The target was PTS sugar transporter subunit IIA from a Planctomycetota bacterium, a member of a family that relays phosphate groups during bacterial sugar uptake. The chain shown may be one domain of it.

Target sequence: MPMELVELLERGTVVLPLEARDKWEAIRTLTMSLVEAGKLPAERFEEVHRALVEREKELSTGMEKGIAVPHAGVDMPGEALGALGLAPQGIPFECLDGEPARIIFLMVTPKDKKLRHLRTLSTIVRVLAHEGLRRKLLECSSTEEVMRVLQEREEELLKEGGPWPGRRSPSS

The starting binder was a 63-residue protein of three helices.

Starting design: MEEEEESSFYKRSLIKLIRLKRKDGDSDSDEALDELEKAVKQNLGQDDPEVQKVFDKLDEMEQ

Backbone model:
Amino acid sequence: MPMELVELLERGTVVLPLEARDKWEAIRTLTMSLVEAGKLPAERFEEVHRALVEREKELSTGMEKGIAVPHAGVDMPGEALGALGLAPQGIPFECLDGEPARIIFLMVTPKDKKLRHLRTLSTIVRVLAHEGLRRKLLECSSTEEVMRVLQEREEELLKEGGPWPGRRSPSS
Amino acid sequence: MEEEEESSFYKRSLIKLIRLKRKDGDSDSDEALDELEKAVKQNLGQDDPEVQKVFDKLDEMEQ
Repeated sequence: MPMELVELLERGTVVLPLEARDKWEAIRTLTMSLVEAGKLPAERFEEVHRALVEREKELSTGMEKGIAVPHAGVDMPGEALGALGLAPQGIPFECLDGEPARIIFLMVTPKDKKLRHLRTLSTIVRVLAHEGLRRKLLECSSTEEVMRVLQEREEELLKEGGPWPGRRSPSS
Repeated sequence: MEEEEESSFYKRSLIKLIRLKRKDGDSDSDEALDELEKAVKQNLGQDDPEVQKVFDKLDEMEQ
């Protein structure tokens, strides 16, 4: 079964705790964490970081309820990379509801898949919509615990149903 | 209720994400993004089939 957020973070990293004074430092730290984990080549850091900053300048990615989703498309092969930062203290991120961001899900995607980004971003916010999940994430003390919490949540959403590839009606 | 709050959060978040994506600018994607925003504003729910149909359309545009 595809576990989209779990797979994103397996290709990327989790930063716990994320220590940053503002959203620009948070974006830099999360981007560097991908380099430090060997998931992003070091020579790609400046290009990727610049893309994330420029996209964030166009319109803030701070949502509500402590969630931010900084993201950018870059020229890269393969699948998207995710970096999840958990900052219980809160980081200013110009969020819609005026609250600081505490769960910052950074995503880097292939530029030629820009519409697919929207489905993945939608999945991120859907997974994080549950207050209990957000609370559990902020109480985690290790990457392994974060991954288990996310896997359980994604399994719950799969049991609730929805469109699933495979057995579609041919009439449509 | 908690389910209604989650649905409202998802709807508001998705509308913001759609607006963020309009700045990537492609006239064909703009029409599909308009369709998605309309469907989201007309439906409440995290798994609404109308929302999923528009996502499938967007995915098909990228092949």

Helix 1 of the binder lay between the target's loop around Leu59 to Lys65 and its helix from Leu121 to Glu131. Helix 3 sat over the target's Lys113 to Arg119, and the loop before it reached toward Arg126. Much of this target surface was basic, broken by greasy patches.

Structures and binding effects alike were computed from models; nothing here was measured. In each round, replacements were made on the best design so far, the parent.

### Round 1: positions 6 and 30

The replacements were p.Glu6Asp + p.Asp30Lys. Binder Glu6, on helix 1, packed against the target's Ala129 and His130, while Asp30, on helix 2, had no steady contact. What the pair produced, where the target was concerned, was predicted to be essentially unaltered binding, so the parent stayed. Asp6 kept Ala129 but lost His130, and Lys30 still touched nothing. Glu and Asp share a charge, which may be why so little changed.

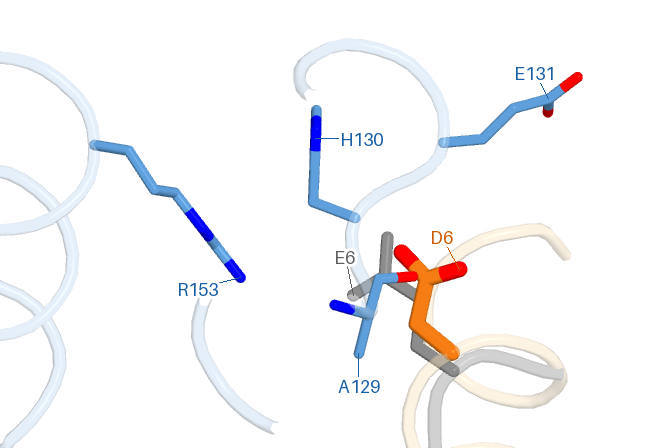
Close-up of p.Glu6Asp near target residues Ala129, His130, Glu131 and Arg153, with the old side chain gray, the new one orange and the target blue. Throughout, dashed lines are the polar contacts of just the one model drawn; the text follows the consensus of the predictions, so the two can differ.

### Round 2: positions 12 and 59

The replacements were p.Arg12Asn + p.Asp59Glu. Arg12, on helix 1, formed a salt bridge with the target's Glu64, and Asp59, on helix 3, formed one with Arg119. For this variant, binding was expected to be stronger than the parent's, and both replacements were carried forward. Asn12 held Glu64 by a hydrogen bond instead. Glu59 kept its salt bridge and also packed against Arg116, perhaps because its side chain is longer. The two effects were not separated.

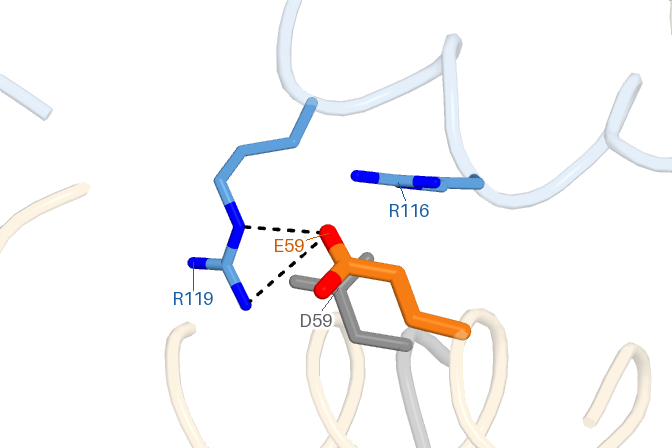
Close-up of p.Asp59Glu with target residues Arg116 and Arg119.

### Round 3: positions 9 and 55

The replacements were p.Phe9Gly + p.Phe55Ala. Phe9, on helix 1, packed against the target's Glu64, Lys65, Ile67, Val125 and Ala129; Phe55, on helix 3, covered Leu118, Arg119 and Ser122. This variant was predicted to bind the target less tightly than the parent, which was kept. Gly9 only grazed Glu64, Ala55 had no steady contact, and neighboring Tyr10 lost Ser122. Removing two large aromatic side chains probably cost buried greasy surface, though the round could not say which mattered more.

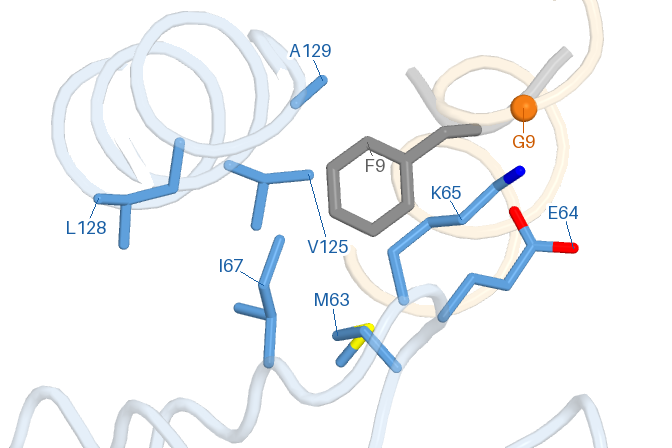
Close-up of p.Phe9Gly among target residues Glu64, Lys65, Ile67, Val125 and Ala129.

### Round 4: positions 9 and 13

The replacements were p.Phe9Val + p.Ser13Ala. Phe9 had the broad contacts just described, and Ser13, one helical turn along, packed against the target's Met63 and Val125. What this pair produced, where the target was concerned, was predicted to be tighter binding, and both replacements joined the parent. Val9 touched only Ala129, while Ala13 kept both of its neighbors. Binder Glu5 gained a salt bridge with Arg134. Ala is less polar than Ser, which may suit Met63 and Val125, but the contacts do not explain why a smaller residue at 9 was tolerated.

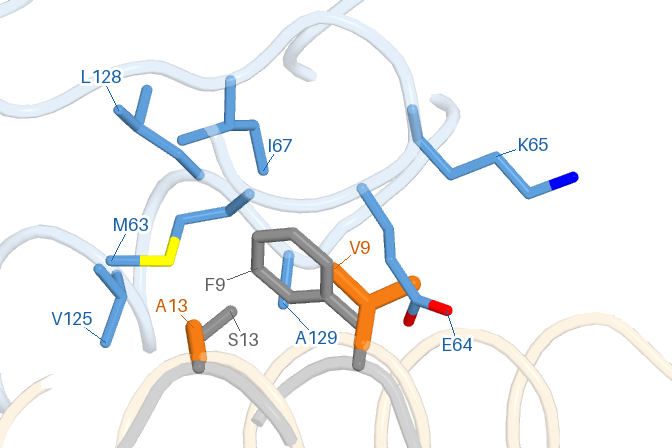
Close-up of p.Phe9Val + p.Ser13Ala with target residues Met63, Glu64, Val125 and Ala129.

### Round 5: position 46

The replacement was p.Gln46His. Gln46, in the loop before helix 3, hydrogen-bonded to the target's Ser122 and Thr123 and packed against Arg126. For the His46 variant, binding was expected to be stronger than the parent's, and it became the new parent. His46 kept the hydrogen bond to Ser122 and packed against Ser122, Thr123 and Arg126. Its flat ring, which is still polar, may have suited this mixed surface.

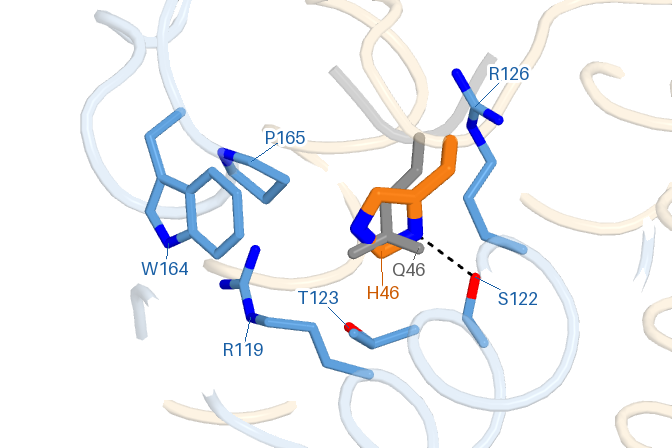
Close-up of p.Gln46His with target residues Ser122, Thr123 and Arg126.

### Round 6: position 6

The replacement was p.Glu6Asp, now alone and on a newer parent. Glu6 packed against the target's Ala129 and His130 and formed a salt bridge with Arg153. The variant was predicted to bind about as tightly as the parent, which stayed. Asp6 lost Arg153 but hydrogen-bonded to the backbone of Glu131, and Glu5 lost its bridge to Arg134. The new hydrogen bond may have offset the lost charge pairs.

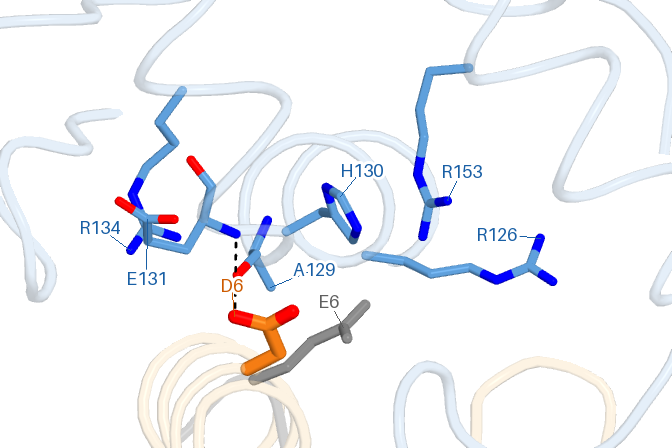
Close-up of p.Glu6Asp with target residues Ala129, His130, Glu131 and Arg153.

### Round 7: positions 16, 56 and 63

The replacements were p.Lys16Tyr + p.Asp56Gly + p.Gln63Val. Lys16, on helix 1, hydrogen-bonded to the backbone of the target's Ser60 and Gly62; Asp56, on helix 3, formed a salt bridge with Arg119; Gln63, at the chain's end, only brushed Arg116. What the trio produced, where the target was concerned, was predicted to be weaker binding, and the parent stayed. Tyr16 kept only the Ser60 hydrogen bond, Gly56 lost the salt bridge, and Val63 touched nothing steadily. Either of the first two losses might have contributed.

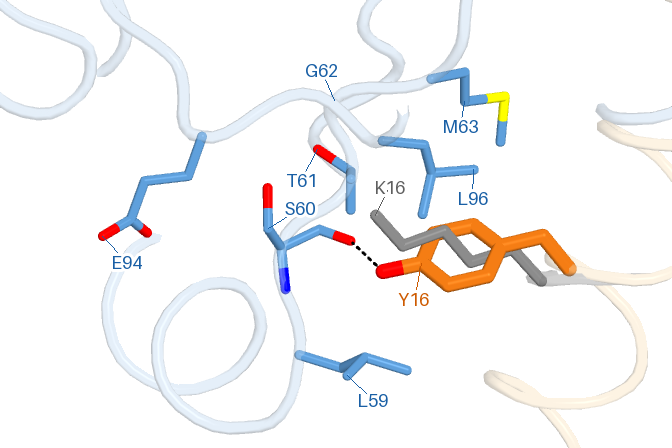
Close-up of p.Lys16Tyr with target residues Leu59, Ser60, Gly62, Met63 and Leu96.

### Round 8: position 55

The replacement was p.Phe55Val, made alone. Phe55 packed against the target's Leu118, Arg119 and Ser122. For this variant, binding was expected to be far weaker than the parent's, so Phe55 stayed. Val55 met Trp164 instead, the whole pose shifted, and His46 lost its hydrogen bond to Ser122. Val is smaller and has no aromatic ring, so it probably could not fill Phe55's place.

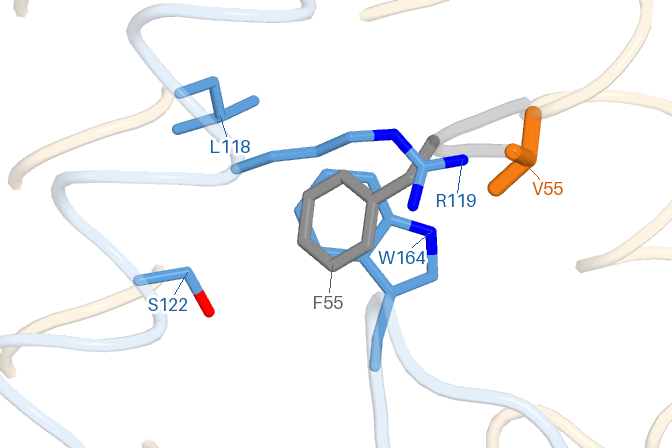
Close-up of p.Phe55Val with target residues Leu118, Arg119, Ser122 and Trp164.

### Round 9: positions 6 and 46

The replacements were p.Glu6Met + p.His46Val. Glu6 paired with the target's Arg153 and packed against Ala129 and His130; His46 hydrogen-bonded to Ser122 and packed against Thr123 and Arg126. This variant was predicted to bind the target far less tightly than the parent, which was kept. Met6 held Ala129 and His130 without the salt bridge, and Val46 had no steady contact. Both replacements swapped a polar side chain for a greasy one at a polar site, a likely cause, but their shares are unknown.

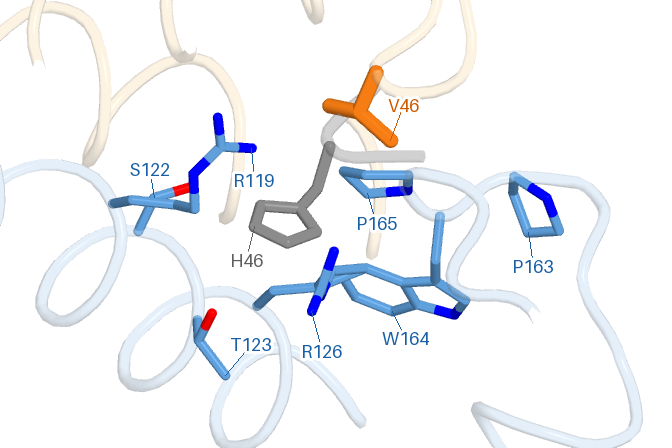
Close-up of p.His46Val with target residues Ser122, Thr123 and Arg126.

### Round 10: position 46

The replacement was p.His46Glu, alone. His46 had the same contacts with the target's Ser122, Thr123 and Arg126. What Glu46 produced, where the target was concerned, was predicted to be weaker binding, and His46 stayed. Glu46 merely skimmed Arg119, Thr123 and Trp164, and binder Tyr10 and Phe55 both lost Ser122. An acid might have been expected to suit Arg126, yet no such pairing appeared; the lost contacts with Ser122 are the likelier reason.

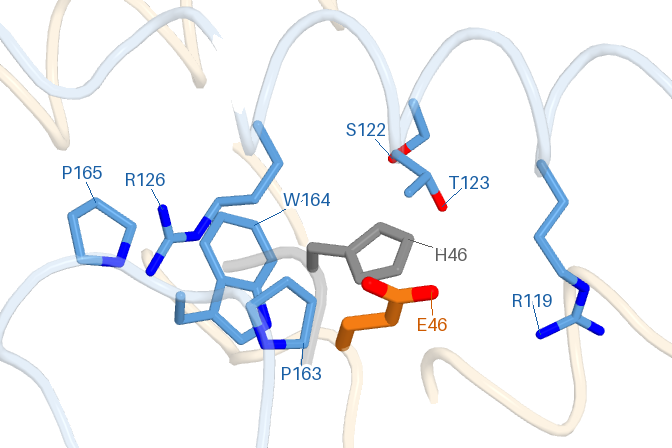
Close-up of p.His46Glu with target residues Arg119, Ser122, Thr123, Arg126 and Trp164.

### Round 11: positions 10, 20 and 58

The replacements were p.Tyr10Gln + p.Leu20Ile + p.Leu58Tyr. Tyr10, on helix 1, hydrogen-bonded to the target's Ser122 and packed against Val125 and Arg126; Leu20, farther along, met Leu59; Leu58, on helix 3, met Leu115. For this variant, binding was expected to be stronger than the parent's, and all three replacements were carried forward. Gln10 kept only Arg126 and Tyr58 only grazed Leu115, but Ile20 packed against Arg55, Leu59 and Thr61. Nearby, Asp26 gained a salt bridge with Lys114. The added contacts around Ile20 may have helped, though no replacement was tested alone.

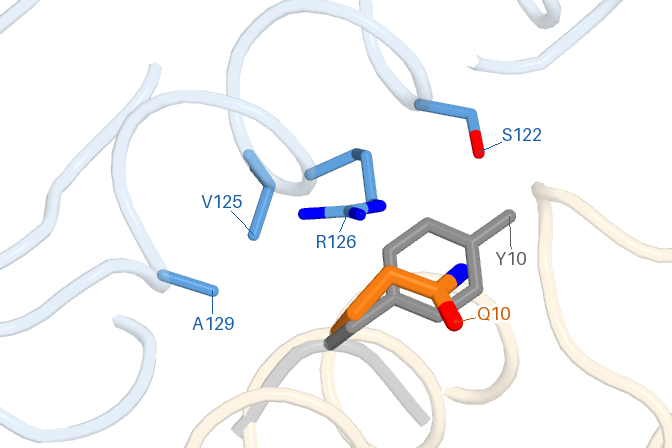
Close-up of p.Tyr10Gln with target residues Ser122, Val125 and Arg126.

### Round 12: positions 3, 47 and 62

The replacements were p.Glu3Lys + p.Asp47Glu + p.Glu62Gln. Glu3 had no steady contact. Asp47, in the loop, formed a salt bridge with the target's Arg126 and packed against Pro163. Glu62, on helix 3, packed against Lys113, Lys114 and Leu115 and hydrogen-bonded to the backbone from Lys114 to Arg116. The variant was predicted to bind less tightly than the parent, which stayed. Lys3 touched nothing and Glu47 kept its salt bridge, but Gln62 retained only Lys113. Losing a negative charge beside two lysines is a plausible cause, not an isolated one.

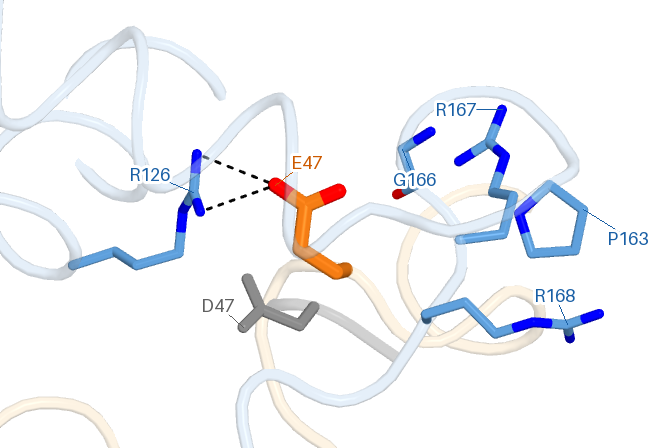
Close-up of p.Asp47Glu with target residues Arg126, Pro163 and Gly166.

### Round 13: position 6

The replacement was p.Glu6Asp, tried on the newest parent. Glu6 now formed salt bridges with the target's Arg126 and Arg153 and packed against Ala129 and His130. What Asp6 produced, where the target was concerned, was predicted to be nearly unaltered binding, so Glu6 stayed. Asp6 gave up both salt bridges, kept the packing and hydrogen-bonded to the backbone of Glu131. As before, that hydrogen bond may have balanced the loss.

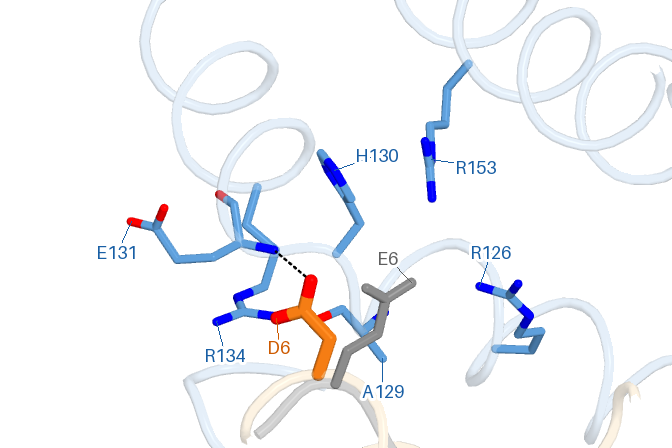
Close-up of p.Glu6Asp with target residues Arg126, Ala129, His130, Glu131 and Arg153.

### Round 14: positions 14 and 62

The replacements were p.Leu14Met + p.Glu62Gln. Leu14, on helix 1, only grazed the target's Ser122, while Glu62 had its contacts along Lys113 to Arg116. For this variant, binding was expected to be weaker than the parent's, which was retained. Met14 gained packing against Leu118 and Ser122, but Gln62 was left with Leu115 alone, and Asp26 lost its salt bridge with Lys114. Weaker charge pairing near the lysines may be the reason, though Met14 could also have played a part.

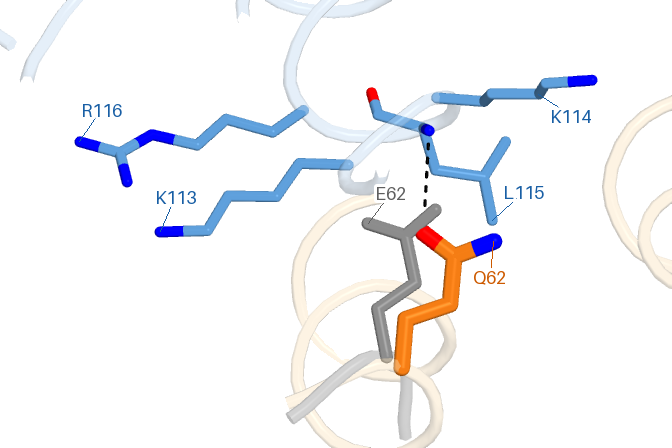
Close-up of p.Glu62Gln with target residues Lys113, Lys114, Leu115 and Arg116.

### Round 15: position 47

The replacement was p.Asp47Glu, alone. Asp47 packed against the target's Arg126 and Pro163 and formed a salt bridge with Arg126. This variant was predicted to bind about as tightly as the parent, which stayed. Glu47 kept the salt bridge and exchanged Pro163 for Trp164. The preserved negative charge probably explains the small effect.

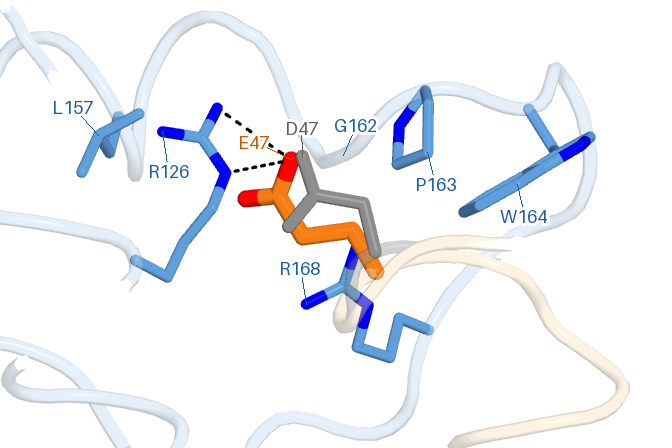
Close-up of p.Asp47Glu with target residues Arg126, Pro163 and Trp164.

### Round 16: positions 14 and 62

The replacements were p.Leu14Ser + p.Glu62Asp. Leu14 grazed the target's Ser122, and Glu62 held Lys113 to Arg116 as before. What the pair produced, where the target was concerned, was predicted to be far weaker binding, and the parent stayed. The model settled on no trustworthy placement, so there were no new contacts to read. Ser14 is small and polar where Leu was greasy, which may have hurt, but the cause remains open.

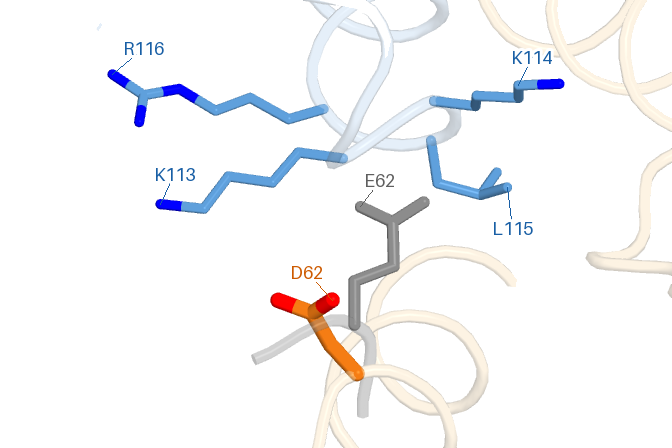
Close-up of p.Glu62Asp laid onto the earlier design's pose, with target residues Lys113, Lys114, Leu115 and Arg116.

### Round 17: positions 2 and 6

The replacements were p.Glu2Gln + p.Glu6Asp. Glu2, near the start of helix 1, sat close to the target's Glu131, a like charge; Glu6 paired with Arg126 and Arg153. For this variant, binding was expected to be on par with the parent's, so neither replacement was kept. Gln2 packed against Glu131 and Asp6 hydrogen-bonded to its backbone, but Glu5 lost its packing on Lys65 and its bridge to Arg134. Relief of the like-charge clash may have been offset by these losses.

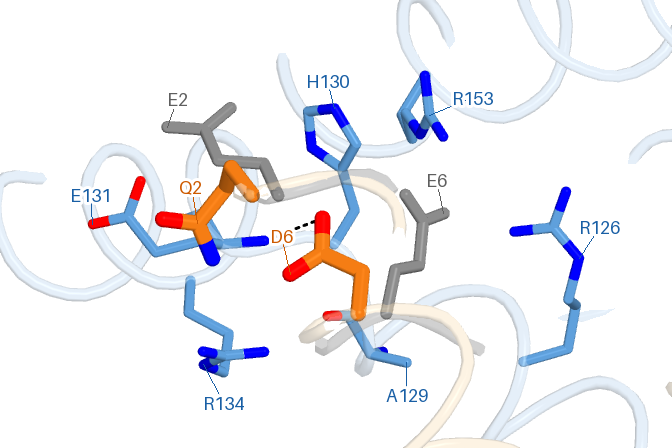
Close-up of p.Glu2Gln + p.Glu6Asp with target residues Arg126, Ala129, His130, Glu131 and Arg153.

### Round 18: positions 20 and 56

The replacements were p.Ile20Val + p.Asp56Glu. Ile20 packed against the target's Arg55, Leu59 and Thr61, and Asp56 formed a salt bridge with Arg119. The variant was predicted to bind about as tightly as the parent, which stayed. Val20 lost only Thr61, while Glu56 barely reached Arg119. Val and Ile are similar in shape and greasiness, which fits a small effect; Glu59, also facing Arg119, may have covered for the weakened pair.

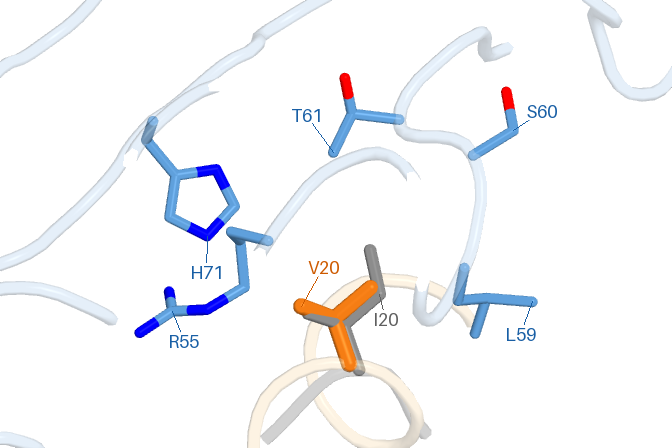
Close-up of p.Ile20Val with target residues Arg55, Leu59 and Thr61.

### Round 19: position 58

The replacement was p.Tyr58Arg, alone. Tyr58 only grazed the target's Leu115. What Arg58 produced, where the target was concerned, was predicted to be far weaker binding, and Tyr58 stayed. Arg58 actually packed against Leu115, but Glu59 lost that residue and Glu62 lost Lys114. A positive charge beside the target's basic stretch was probably unwelcome.

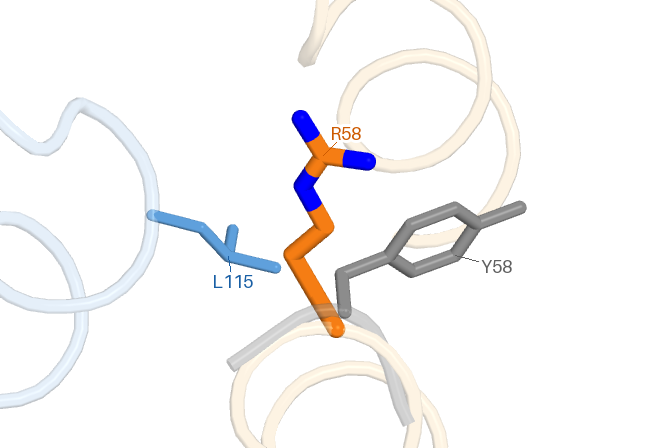
Close-up of p.Tyr58Arg with target residue Leu115.

### The final design

The best design overall was the parent left by Round 11. It carried p.Phe9Val + p.Tyr10Gln + p.Arg12Asn + p.Ser13Ala + p.Leu20Ile + p.Gln46His + p.Leu58Tyr + p.Asp59Glu, and its predicted binding was far stronger than the starting design's.

Final design: MEEEEESSVQKNALIKLIRIKRKDGDSDSDEALDELEKAVKQNLGHDDPEVQKVFDKYEEMEQ

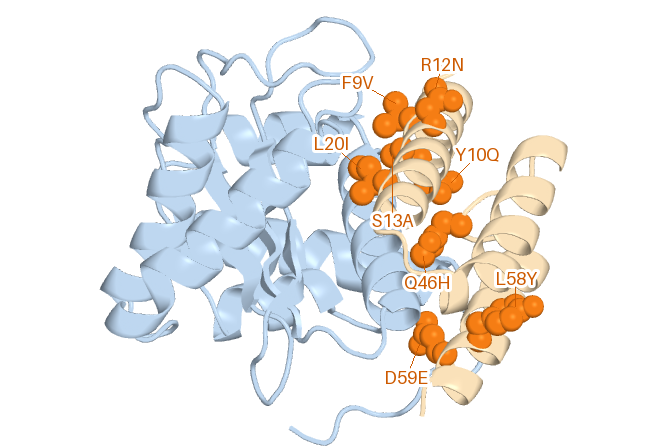
The whole final complex, with the target pale blue, the binder pale orange and the side chains changed from the start shown as orange spheres.

### What this target wants from a binder

The predictions favored an aromatic anchor at binder position 55, over the target's Leu118 and Arg119: Phe55 could not be cut to Val without a large predicted loss. At position 46, beside Ser122 and Arg126, they favored a neutral polar side chain, with His ahead of Gln and Glu worse; Val also fared badly, though only alongside a change at 6.

Acids suited the basic surface. At 47, facing Arg126, Asp and Glu were interchangeable, as they were at 6, near Ala129 and His130. Position 59 held a salt bridge with Arg119 as either acid, and Glu arrived there in a winning pair. Glu62, over Lys113 to Arg116, looked worth keeping, since every variant that changed it was predicted to be weaker, but always with other replacements present. Asp56 was less clear: Gly appeared in a losing trio, yet Glu, with its salt bridge nearly gone, cost nothing noticeable.

Along helix 1, the predictions favored modest greasy residues: Val9 near Ala129, Ala13 against Met63 and Val125, and Ile or Val at 20 against Leu59. Lys16, holding the backbone of Ser60 and Gly62, was best left alone, though its one test was shared.

The clearest things to avoid were a smaller residue at 55, an acid at 46 and a positive charge at 58. More contact was not always better: Val9 touched less than Phe9 in a winning pair, and Arg58 touched Leu115 more firmly than Tyr58 yet was predicted to bind far worse.